# Mutational analysis of a minibinder against a DUF3145 domain-containing protein

The target was a DUF3145 domain-containing protein, or possibly one domain of it. Its site comprised a largely helical stretch near the start of the chain and a neighbouring loop.

Target sequence: MHSAPRALCPHVEWAVAGVLGTRVNLDWIRQPAEPGTWRSEFSWQGQAGTASKLASALRGWQMLRFEVTAEPSATAEGERYSATPDLGIFHAVTGIHGDILIPEDRLRAALARAQREGADLQAEVARLLGKPWDDELEPFRYAGEGAPVRWLHQVV

Starting binder, a three-helix protein of 67 residues: SKRAGEAYFNAMKKPSEKFVREGEPDVAKQNAVIALINARRMGVSEKELREFAERIKPAIDEAKAQQ

A model of the two together, with the target as the first chain:
Amino acid sequence: MHSAPRALCPHVEWAVAGVLGTRVNLDWIRQPAEPGTWRSEFSWQGQAGTASKLASALRGWQMLRFEVTAEPSATAEGERYSATPDLGIFHAVTGIHGDILIPEDRLRAALARAQREGADLQAEVARLLGKPWDDELEPFRYAGEGAPVRWLHQVV
Amino acid sequence: SKRAGEAYFNAMKKPSEKFVREGEPDVAKQNAVIALINARRMGVSEKELREFAERIKPAIDEAKAQQ
């Protein structure tokens, strides 16, 4: 979780616990990028489809900024969900190295729109890769107190 | 289920009371409103919802008056 209002933190914990089938205690810290919000990072082990269930449980709170990832398994591809208030939810299938996999038909559709309708192909491909979500989430990914290298890098 | 709703509601009462004790009445109010809305959707009885609202509202108002 990159950004949650303080009043929602107990509700986010309950939702996560409900999906995982166990009690969870998230470590909440202040999010400097957005005063009055908090952030937390959590890793789990679970069945395929858990990431989808987590994203579904959280998406009803449109003020949240979150990412949920699932590693690929022998029986399922990896997944990524990213959500921001302005853009809503992004979903992609991911490969073994975390690369975003774009279905062939989505690429063909983007090319056809660029050729026939004058759509910006570069922007279409960027959207398929989740770049708009990455751009919005970037300030929230490095705003934690536990990232001194990031603060030094940002100054330079 | 209705049992799941009661478990949720009982769990969410505690944060509201904690925020009141910590001198955060606006956060307590926001948490309580969310808990009441979701608990109603999950089938918690109007009697239980009203009992909590009648208990927590004066506590929130008193905490605001002390700020």
């Amino acid at each position: 979780m990159h950004s949650a209002p303080r009043a929602l933190c107990p509700h986010v914990e309950w939702a996560v616990a409900g999906v995982l089938g166990t009690r969870v205690n998230l470590d909440w810290i202040r999010q400097p990028a957005e005063p009055g919000t908090w952030r937390s990072e959590f890793s789990w082990q679970g069945q395929a489809g858990t990431a989808s269930k987590l994203a579904s449980a959280l998406r009803g709170w449109q003020m949240l900024r979150f990412e949920v990832t699932a590693e690929p398994s022998a029986t399922a591809e990896g997944e990524r969900y990213s959500a921001t208030p302005d853009l809503g939810i992004f979903h992609a299938v991911t490969g073994i190295h975390g690369d975003i996999l774009i279905p062939e038909d989505r690429l063909r559709a983007a090319l056809a729109r660029a050729q026939r309708e004058g759509a910006d192909l570069q922007a279409e491909v960027a959207r398929l890769l989740g770049k708009p979500w990455d751009d919005e989430l970037e300030p929230f990914r490095y705003a934690g107190e536990g990232a001194p290298v990031r603060w030094l890098h940002q100054v330079v | 289920s209705k049992r799941a709703g009661e478990a949720y509601f009982n769990a969410m009462k505690k944060p509201s009371e904690k925020f009141v004790r910590e001198g955060e009445p606006d956060v307590a109010k926001q948490n309580a409103v969310i808990a009441l809305i979701n608990a109603r959707r999950m089938g918690v009885s109007e009697k239980e919802l009203r009992e909590f609202a009648e208990r927590i509202k004066p506590a929130i108002d008193e905490a605001k008056a002390q700020q």

All structures and binding outcomes described here were computed, and none was measured.

Initially, binder helix 1 lay along target Trp14, His11, Pro10 and Arg6, while helix 2 met target Arg6, Ala7, Leu8 and His11. Each mutant was built from, and compared with, the best design so far, termed the reference. All mutations were in the binder.

## p.Ile34Phe and p.Ala35Phe

With p.Ile34Phe and p.Ala35Phe in helix 2, predicted binding was far better. Ile34 had rested against target Leu8 and His11; the larger Phe34 ring met Ala7, Leu8, Trp61 and Met63, while binder Phe35 only grazed target His11. Fuller coverage of this hydrophobic patch plausibly helped, although neither mutation was tested alone. Both were carried forward.

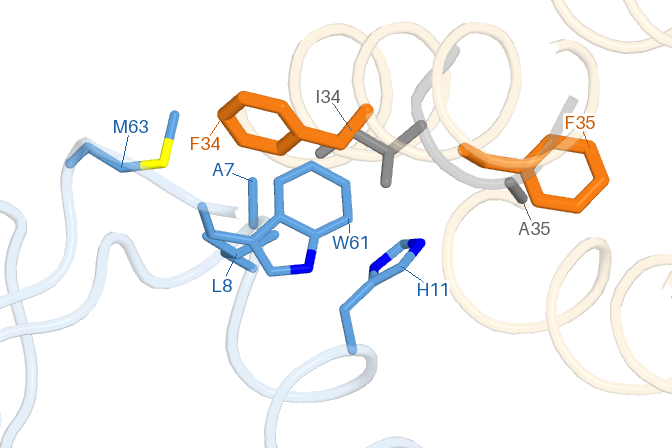
p.Ile34Phe and p.Ala35Phe, with old side chains gray, new ones orange, and target Ala7, Leu8, His11, Trp61 and Met63 blue. In every panel, a dashed line is a polar contact in that particular model; a bond that most other predictions lack is treated as absent in the text.

## p.Phe35Tyr and p.Arg41Leu

Within helix 2, p.Phe35Tyr and p.Arg41Leu greatly decreased predicted affinity. Phe35 had only brushed target His11, and Arg41 had lacked a steady partner, yet the mutant could not be placed reliably. These contacts did not explain the loss, and the reference stood.

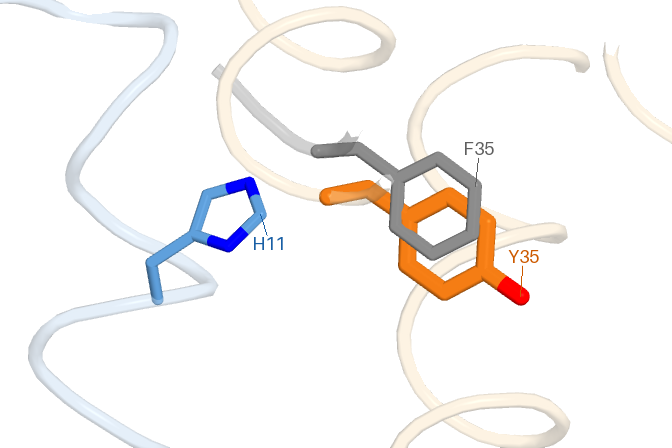
p.Phe35Tyr beside target His11.

## p.Ala11Tyr and p.Pro15Met

For p.Ala11Tyr and p.Pro15Met, the computed call was far worse. In helix 1, Ala11 had sat against target Trp14 and Pro15 against target Pro10. No dependable complex emerged, suggesting that one or both positions lacked room for a larger side chain. Neither mutation was kept.

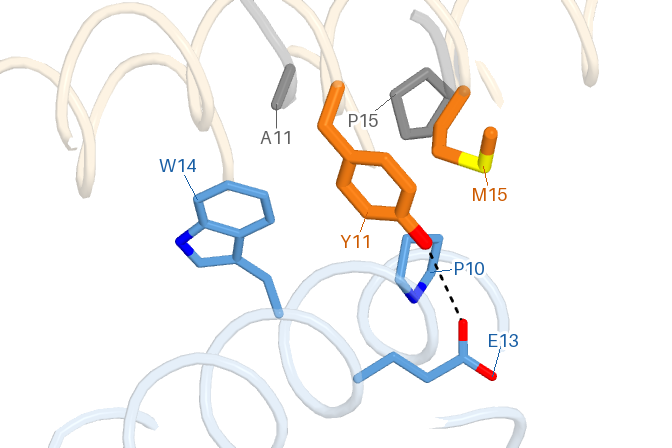
p.Ala11Tyr and p.Pro15Met with target Pro10, Glu13 and Trp14.

## p.Ala7Leu and p.Arg41Met

When p.Ala7Leu and p.Arg41Met were made, binding was expected to be comparable. In helix 1, Leu7 merely skimmed target Trp14, as alanine had, and position 41 still had no consistent contact. The added hydrophobic surface apparently went unused, and the reference was retained.

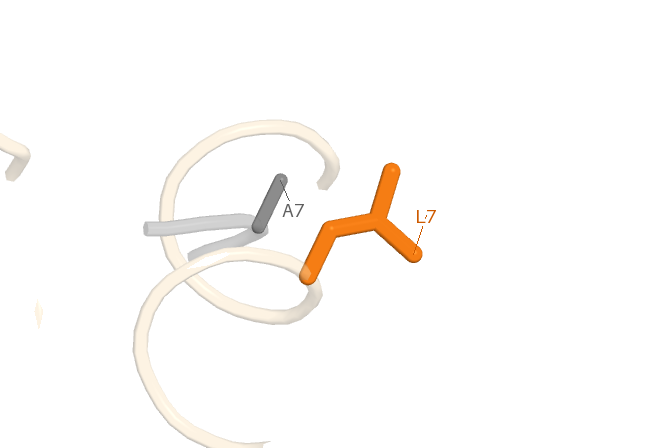
p.Ala7Leu, with no target residue near enough to draw.

## p.Tyr8Gln and p.Phe19Glu

Within helix 1, p.Tyr8Gln and p.Phe19Glu sharply lowered modelled affinity. Tyr8 had hydrogen-bonded to target His11 and packed against both it and Trp14; binder Phe19 had covered target Arg6 and Pro10. The mutant had no well-defined binding mode and was discarded. Polar side chains probably could not replace the aromatic packing.

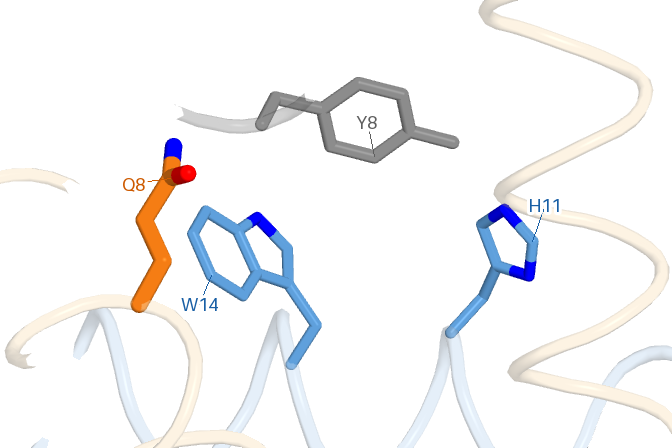
p.Tyr8Gln, overlaid on the reference pose, with target His11 and Trp14.

## p.Met12Leu and p.Glu24Ala

The prediction for p.Met12Leu with p.Glu24Ala was far worse. Met12 in helix 1 had spanned target Pro10, His11 and Trp14, and the binder's loop residue Glu24 had formed a salt bridge with target Arg6. Placement became uncertain, perhaps through the poorer fit of branched leucine, the lost charge, or both. The pair was dropped.

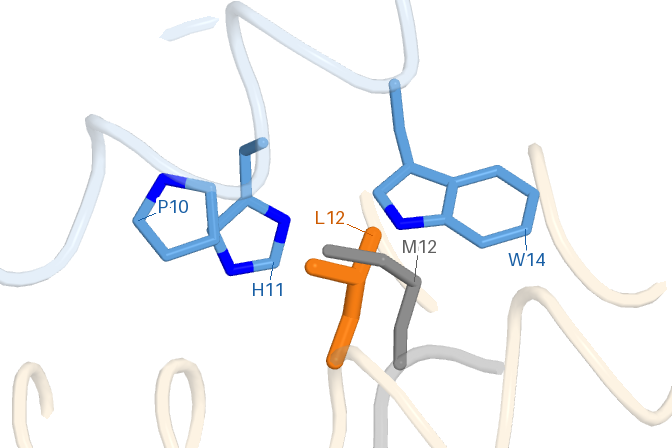
p.Met12Leu with target Pro10, His11 and Trp14.

## p.Ala7Val and p.Phe34Tyr

With p.Ala7Val and p.Phe34Tyr, binding was predicted to be better. Val7 remained marginal to target Trp14, and Tyr34 kept the ring's contacts with target Ala7, Leu8, Trp61 and Met63. A hydroxyl might suit a partly exposed patch, but the unchanged contacts left the gain unexplained. This mutant became the reference.

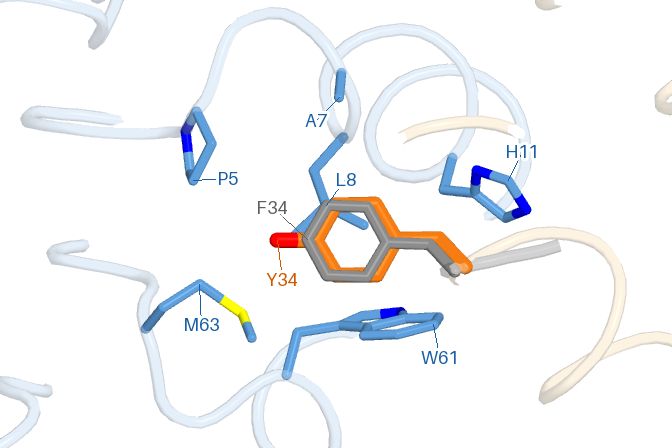
p.Phe34Tyr with target Pro5, Ala7, Leu8, His11, Trp61 and Met63.

## p.Pro15Lys and p.Tyr34Phe

Together, p.Pro15Lys and p.Tyr34Phe greatly reduced computed affinity. The mutant gave no trustworthy pose and was set aside. Because Phe34 had been accommodated earlier, the likelier cause was the long, charged lysine replacing compact Pro15 against nonpolar target Pro10, although the missing hydroxyl may have contributed.

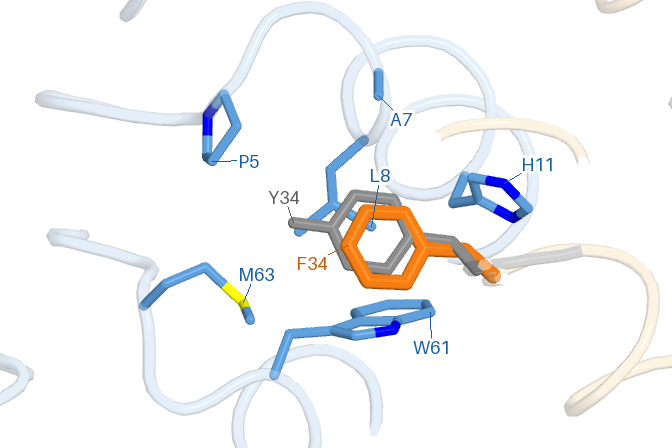
p.Tyr34Phe with target Pro5, Ala7, Leu8, His11, Trp61 and Met63.

## p.Val7Ala and p.Ile56Phe

For p.Val7Ala and p.Ile56Phe, the computed call was better. Position 7 still only grazed target Trp14, and position 56 in helix 3 made no steady contact before or after. Elsewhere, binder Asn31 gained hydrogen bonds to target His11, and binder Tyr34 gained packing on that histidine, while some packing on target Arg6, Ala7 and Met63 was lost. An indirect adjustment of the helices was plausible. Both mutations were adopted.

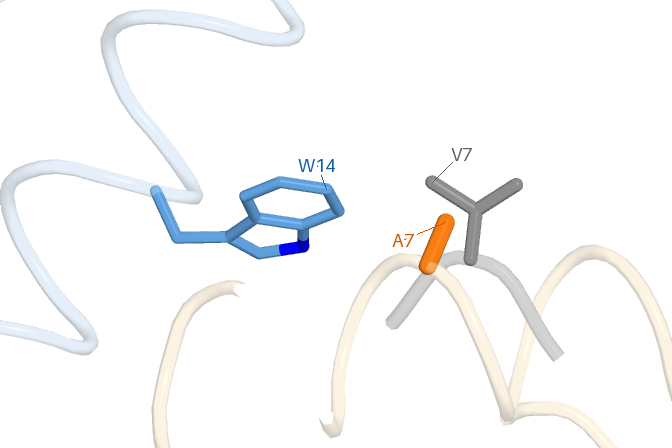
p.Val7Ala beside target Trp14.

## p.Gly5Ile and p.Asn10Arg

When p.Gly5Ile and p.Asn10Arg were introduced, predicted binding was about the same. Neither helix 1 position engaged the target consistently in either design, which probably explained why added bulk and charge were tolerated. The reference was unchanged.

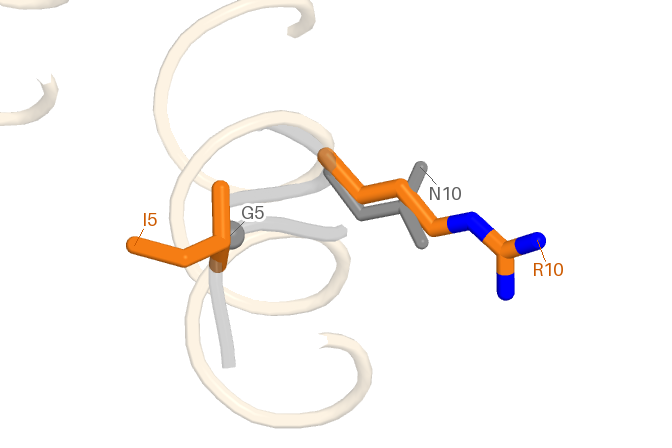
p.Gly5Ile and p.Asn10Arg, with no target residue within drawing range.

## p.Tyr34Phe and p.Asn38Gln

Within helix 2, p.Tyr34Phe and p.Asn38Gln strongly decreased predicted affinity. Tyr34 had lain against target Ala7, Leu8 and His11, and binder Asn38 against target Trp61. Although conservative, the mutations left no reliable pose, suggesting sensitivity to the lost hydroxyl, the longer amide side chain, or both. Neither was retained.

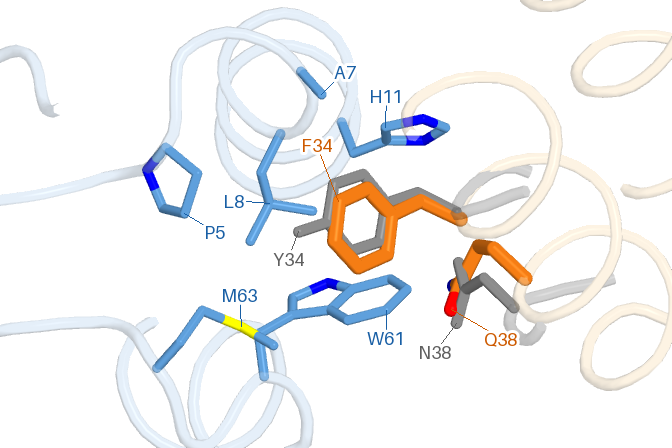
p.Tyr34Phe and p.Asn38Gln near target Ala7, Leu8, His11, Trp61 and Met63.

## p.Tyr34Phe and p.Pro58Ala

The modelled outcome of p.Tyr34Phe with p.Pro58Ala was far worse. The ring at position 34 exchanged target His11 for Trp61 and Met63. Binder Asn31 lost its hydrogen bonds to target His11, and binder Arg41 lost one that the reference made to the backbone of target Gly60. Position 58 in helix 3 had no steady contact, which pointed to the hydroxyl without excluding a structural role for the proline. The reference stood.

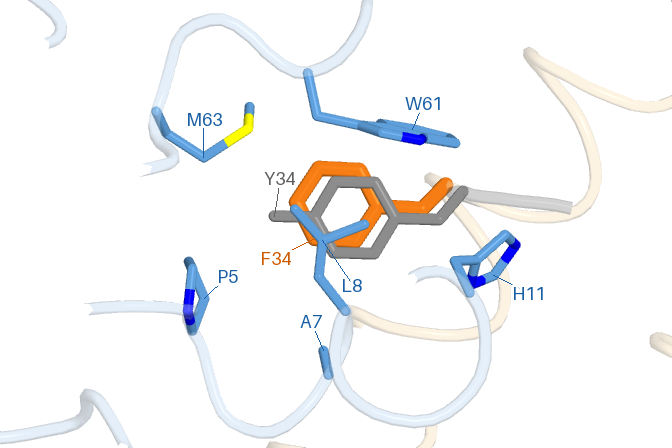
p.Tyr34Phe among target Pro5, Ala7, Leu8, His11, Trp61 and Met63.

## p.Tyr8Met and p.Glu22Asp

With p.Tyr8Met and p.Glu22Asp in helix 1, binding was expected to be much poorer. Met8 still touched target Trp14 but lost the tyrosine's packing and hydrogen bond with target His11. Asp22, one carbon shorter than glutamate, no longer formed the salt bridge to target Arg6. A new backbone hydrogen bond between binder Phe35 and target His11 apparently did not compensate, and the pair was discarded.

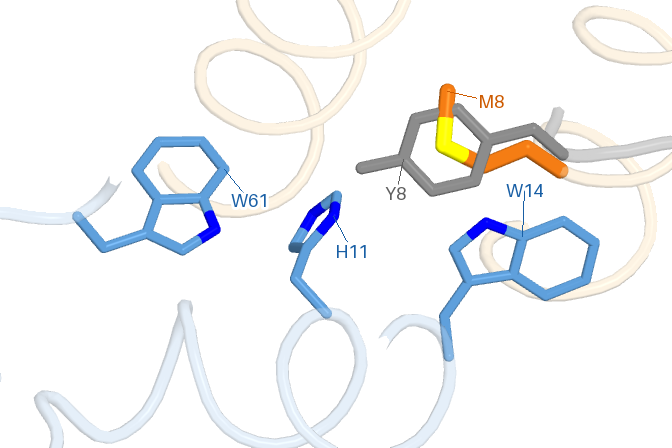
p.Tyr8Met with target His11, Trp14 and Trp61.

## p.Phe35Lys and p.Arg41Ser

In combination, p.Phe35Lys and p.Arg41Ser greatly lowered computed affinity. Lysine put a charge where Phe35 had skimmed target His11, and serine was probably too short to reproduce the arginine's hydrogen bond to target Gly60. Either might have explained the uncertain placement of this mutant, which was not kept.

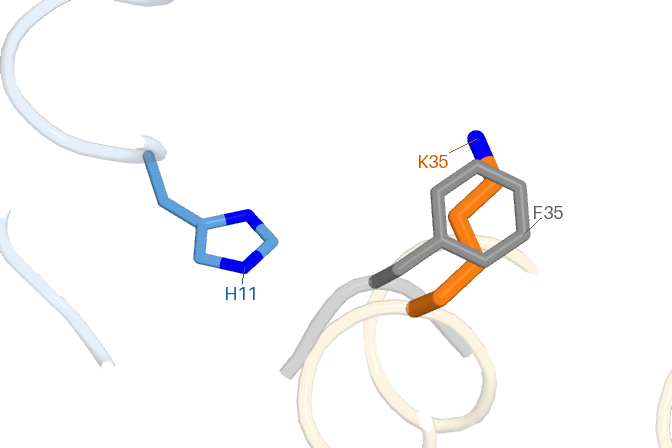
p.Phe35Lys, overlaid on the reference pose, beside target His11.

## p.Ala11Asp and p.Gln30Ile

For p.Ala11Asp and p.Gln30Ile, the prediction was far worse. Ala11 had contacted target Trp14, and Gln30 in helix 2 had contacted target Ala7. No convincing complex was obtained. Burying a carboxylate against tryptophan was probably costly, though branched isoleucine may also have fitted poorly. The reference remained.

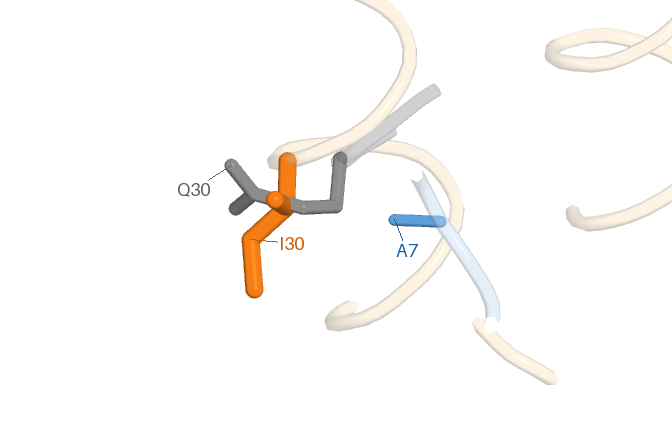
p.Gln30Ile beside target Ala7.

## p.Pro15Gln and p.Phe19Met

When p.Pro15Gln and p.Phe19Met were made, modelled binding was far poorer. Both original residues had pressed against target Pro10, with Phe19 also meeting target Arg6. Replacing two rings with flexible chains may have dismantled a shaped surface for that proline. The mutant lacked a dependable pose and was dropped.

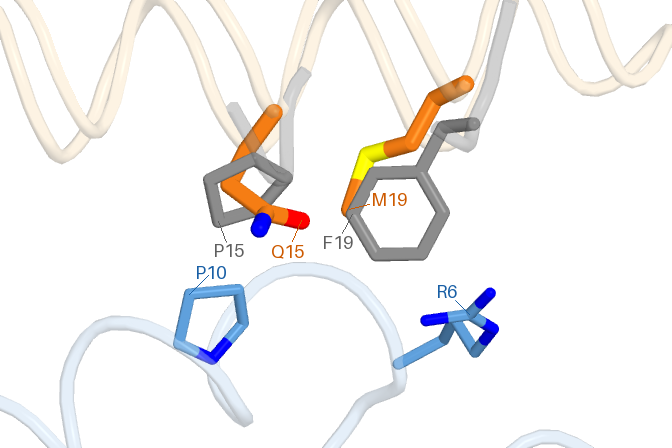
p.Phe19Met and p.Pro15Gln with target Arg6 and Pro10.

## p.Phe19Gln and p.Tyr34Phe

Within the binder, p.Phe19Gln and p.Tyr34Phe sharply decreased expected affinity. The pair removed both the ring covering target Arg6 and Pro10 and the hydroxyl of the residue beside target His11. With no reliable model of the complex, their contributions remained unresolved. Neither was carried forward.

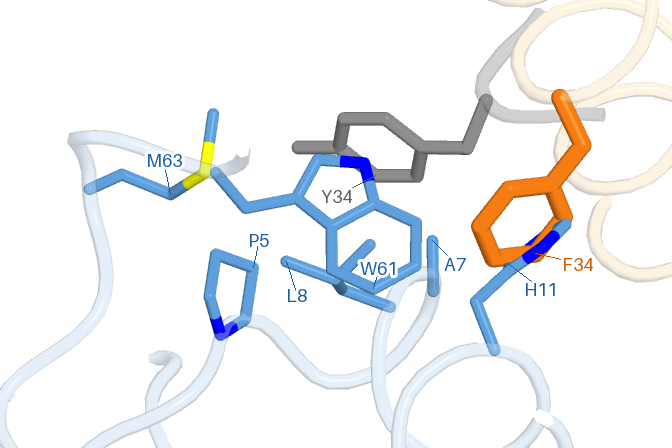
p.Tyr34Phe, overlaid on the reference pose, near target Ala7, Leu8, His11 and Trp61.

## p.Phe19His and p.Arg41Phe

The computed call for p.Phe19His with p.Arg41Phe was far worse. Histidine offered target Arg6 and Pro10 a smaller, more polar ring, while the Phe41 side chain could not hydrogen-bond to target Gly60. Either change might have accounted for the poorly defined binding mode. The reference was kept.

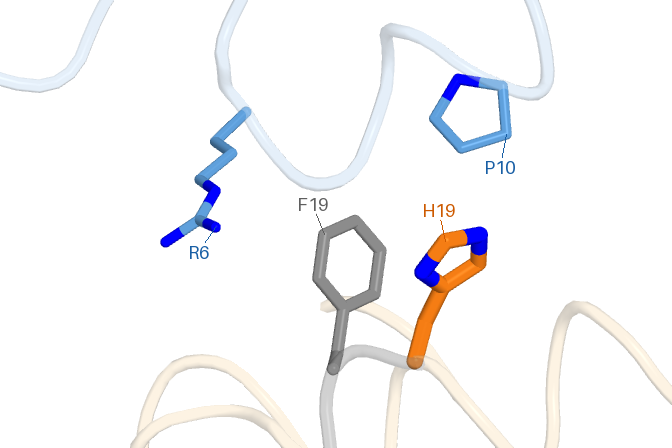
p.Phe19His, overlaid on the reference pose, with target Arg6 and Pro10.

## p.Met12Ala and p.Tyr34Phe

With p.Met12Ala and p.Tyr34Phe, predicted binding was much weaker. Alanine probably could not fill the space that methionine had occupied against target Pro10, His11 and Trp14, and losing the hydroxyl may have added to the cost. The mutant could not be positioned with confidence and was rejected.

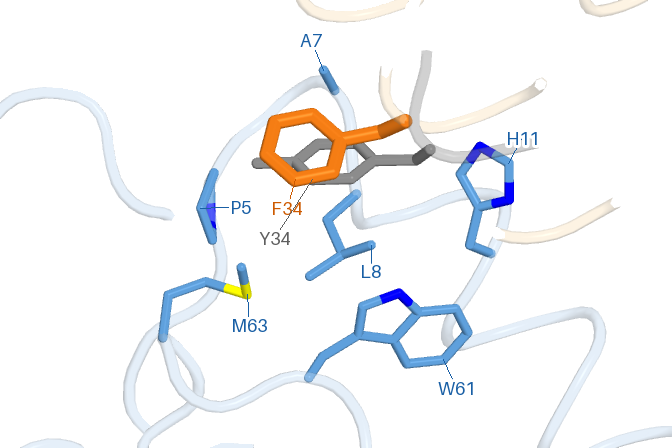
p.Tyr34Phe, superposed on the reference pose, with target Ala7, Leu8, His11 and Trp61.

## The final design and the preferences of the site

The best design overall arose from the p.Val7Ala and p.Ile56Phe mutant. It differed from the starting binder by p.Ile34Tyr, p.Ala35Phe and p.Ile56Phe, and was predicted to bind far better, with a confidently modelled interface.

Final sequence: SKRAGEAYFNAMKKPSEKFVREGEPDVAKQNAVYFLINARRMGVSEKELREFAERFKPAIDEAKAQQ

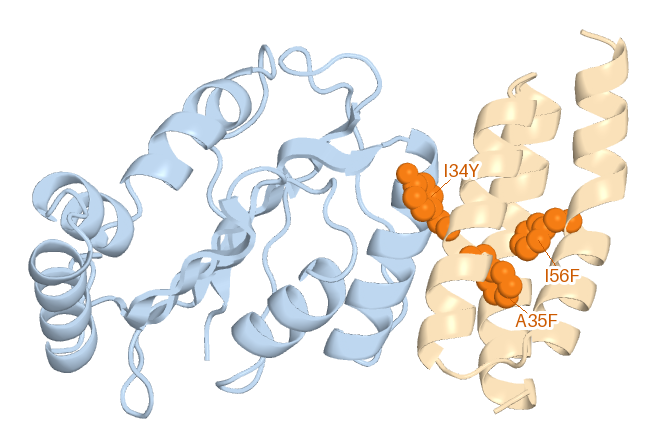
The final complex, with the target pale blue, the binder pale orange and side chains differing from the start as orange spheres.

Because mutations came in pairs, preferences at single positions remained inferences. On binder helix 1, the predictions favored a closely fitted, largely nonpolar face: Tyr8 against target His11 and Trp14, small Ala11 against target Trp14, flexible Met12 across target Pro10, His11 and Trp14, and the rings of Pro15 and Phe19 against target Pro10. Binder Glu22 supplied an acid long enough to reach target Arg6.

On helix 2, they favored an aromatic residue at position 34, preferably tyrosine, against target Ala7, Leu8 and His11, with phenylalanine beside it at position 35. Binder Val27 and Gln30 covered target Ala7, and binder Asn38 met target Trp61. Binder Asn31 and Arg41 provided hydrogen bonds to target His11 and Gly60, respectively.

Away from the main contacts, Phe56 accompanied a gain, whereas larger residues at binder positions 5, 7 and 10 offered no clear benefit. The predictions disfavored pairs of mutations that put bulk or charge at positions 11 or 15, replaced Tyr8, Met12, Phe19 or Phe35, shortened or removed the acids near target Arg6, or took the hydroxyl from binder Tyr34.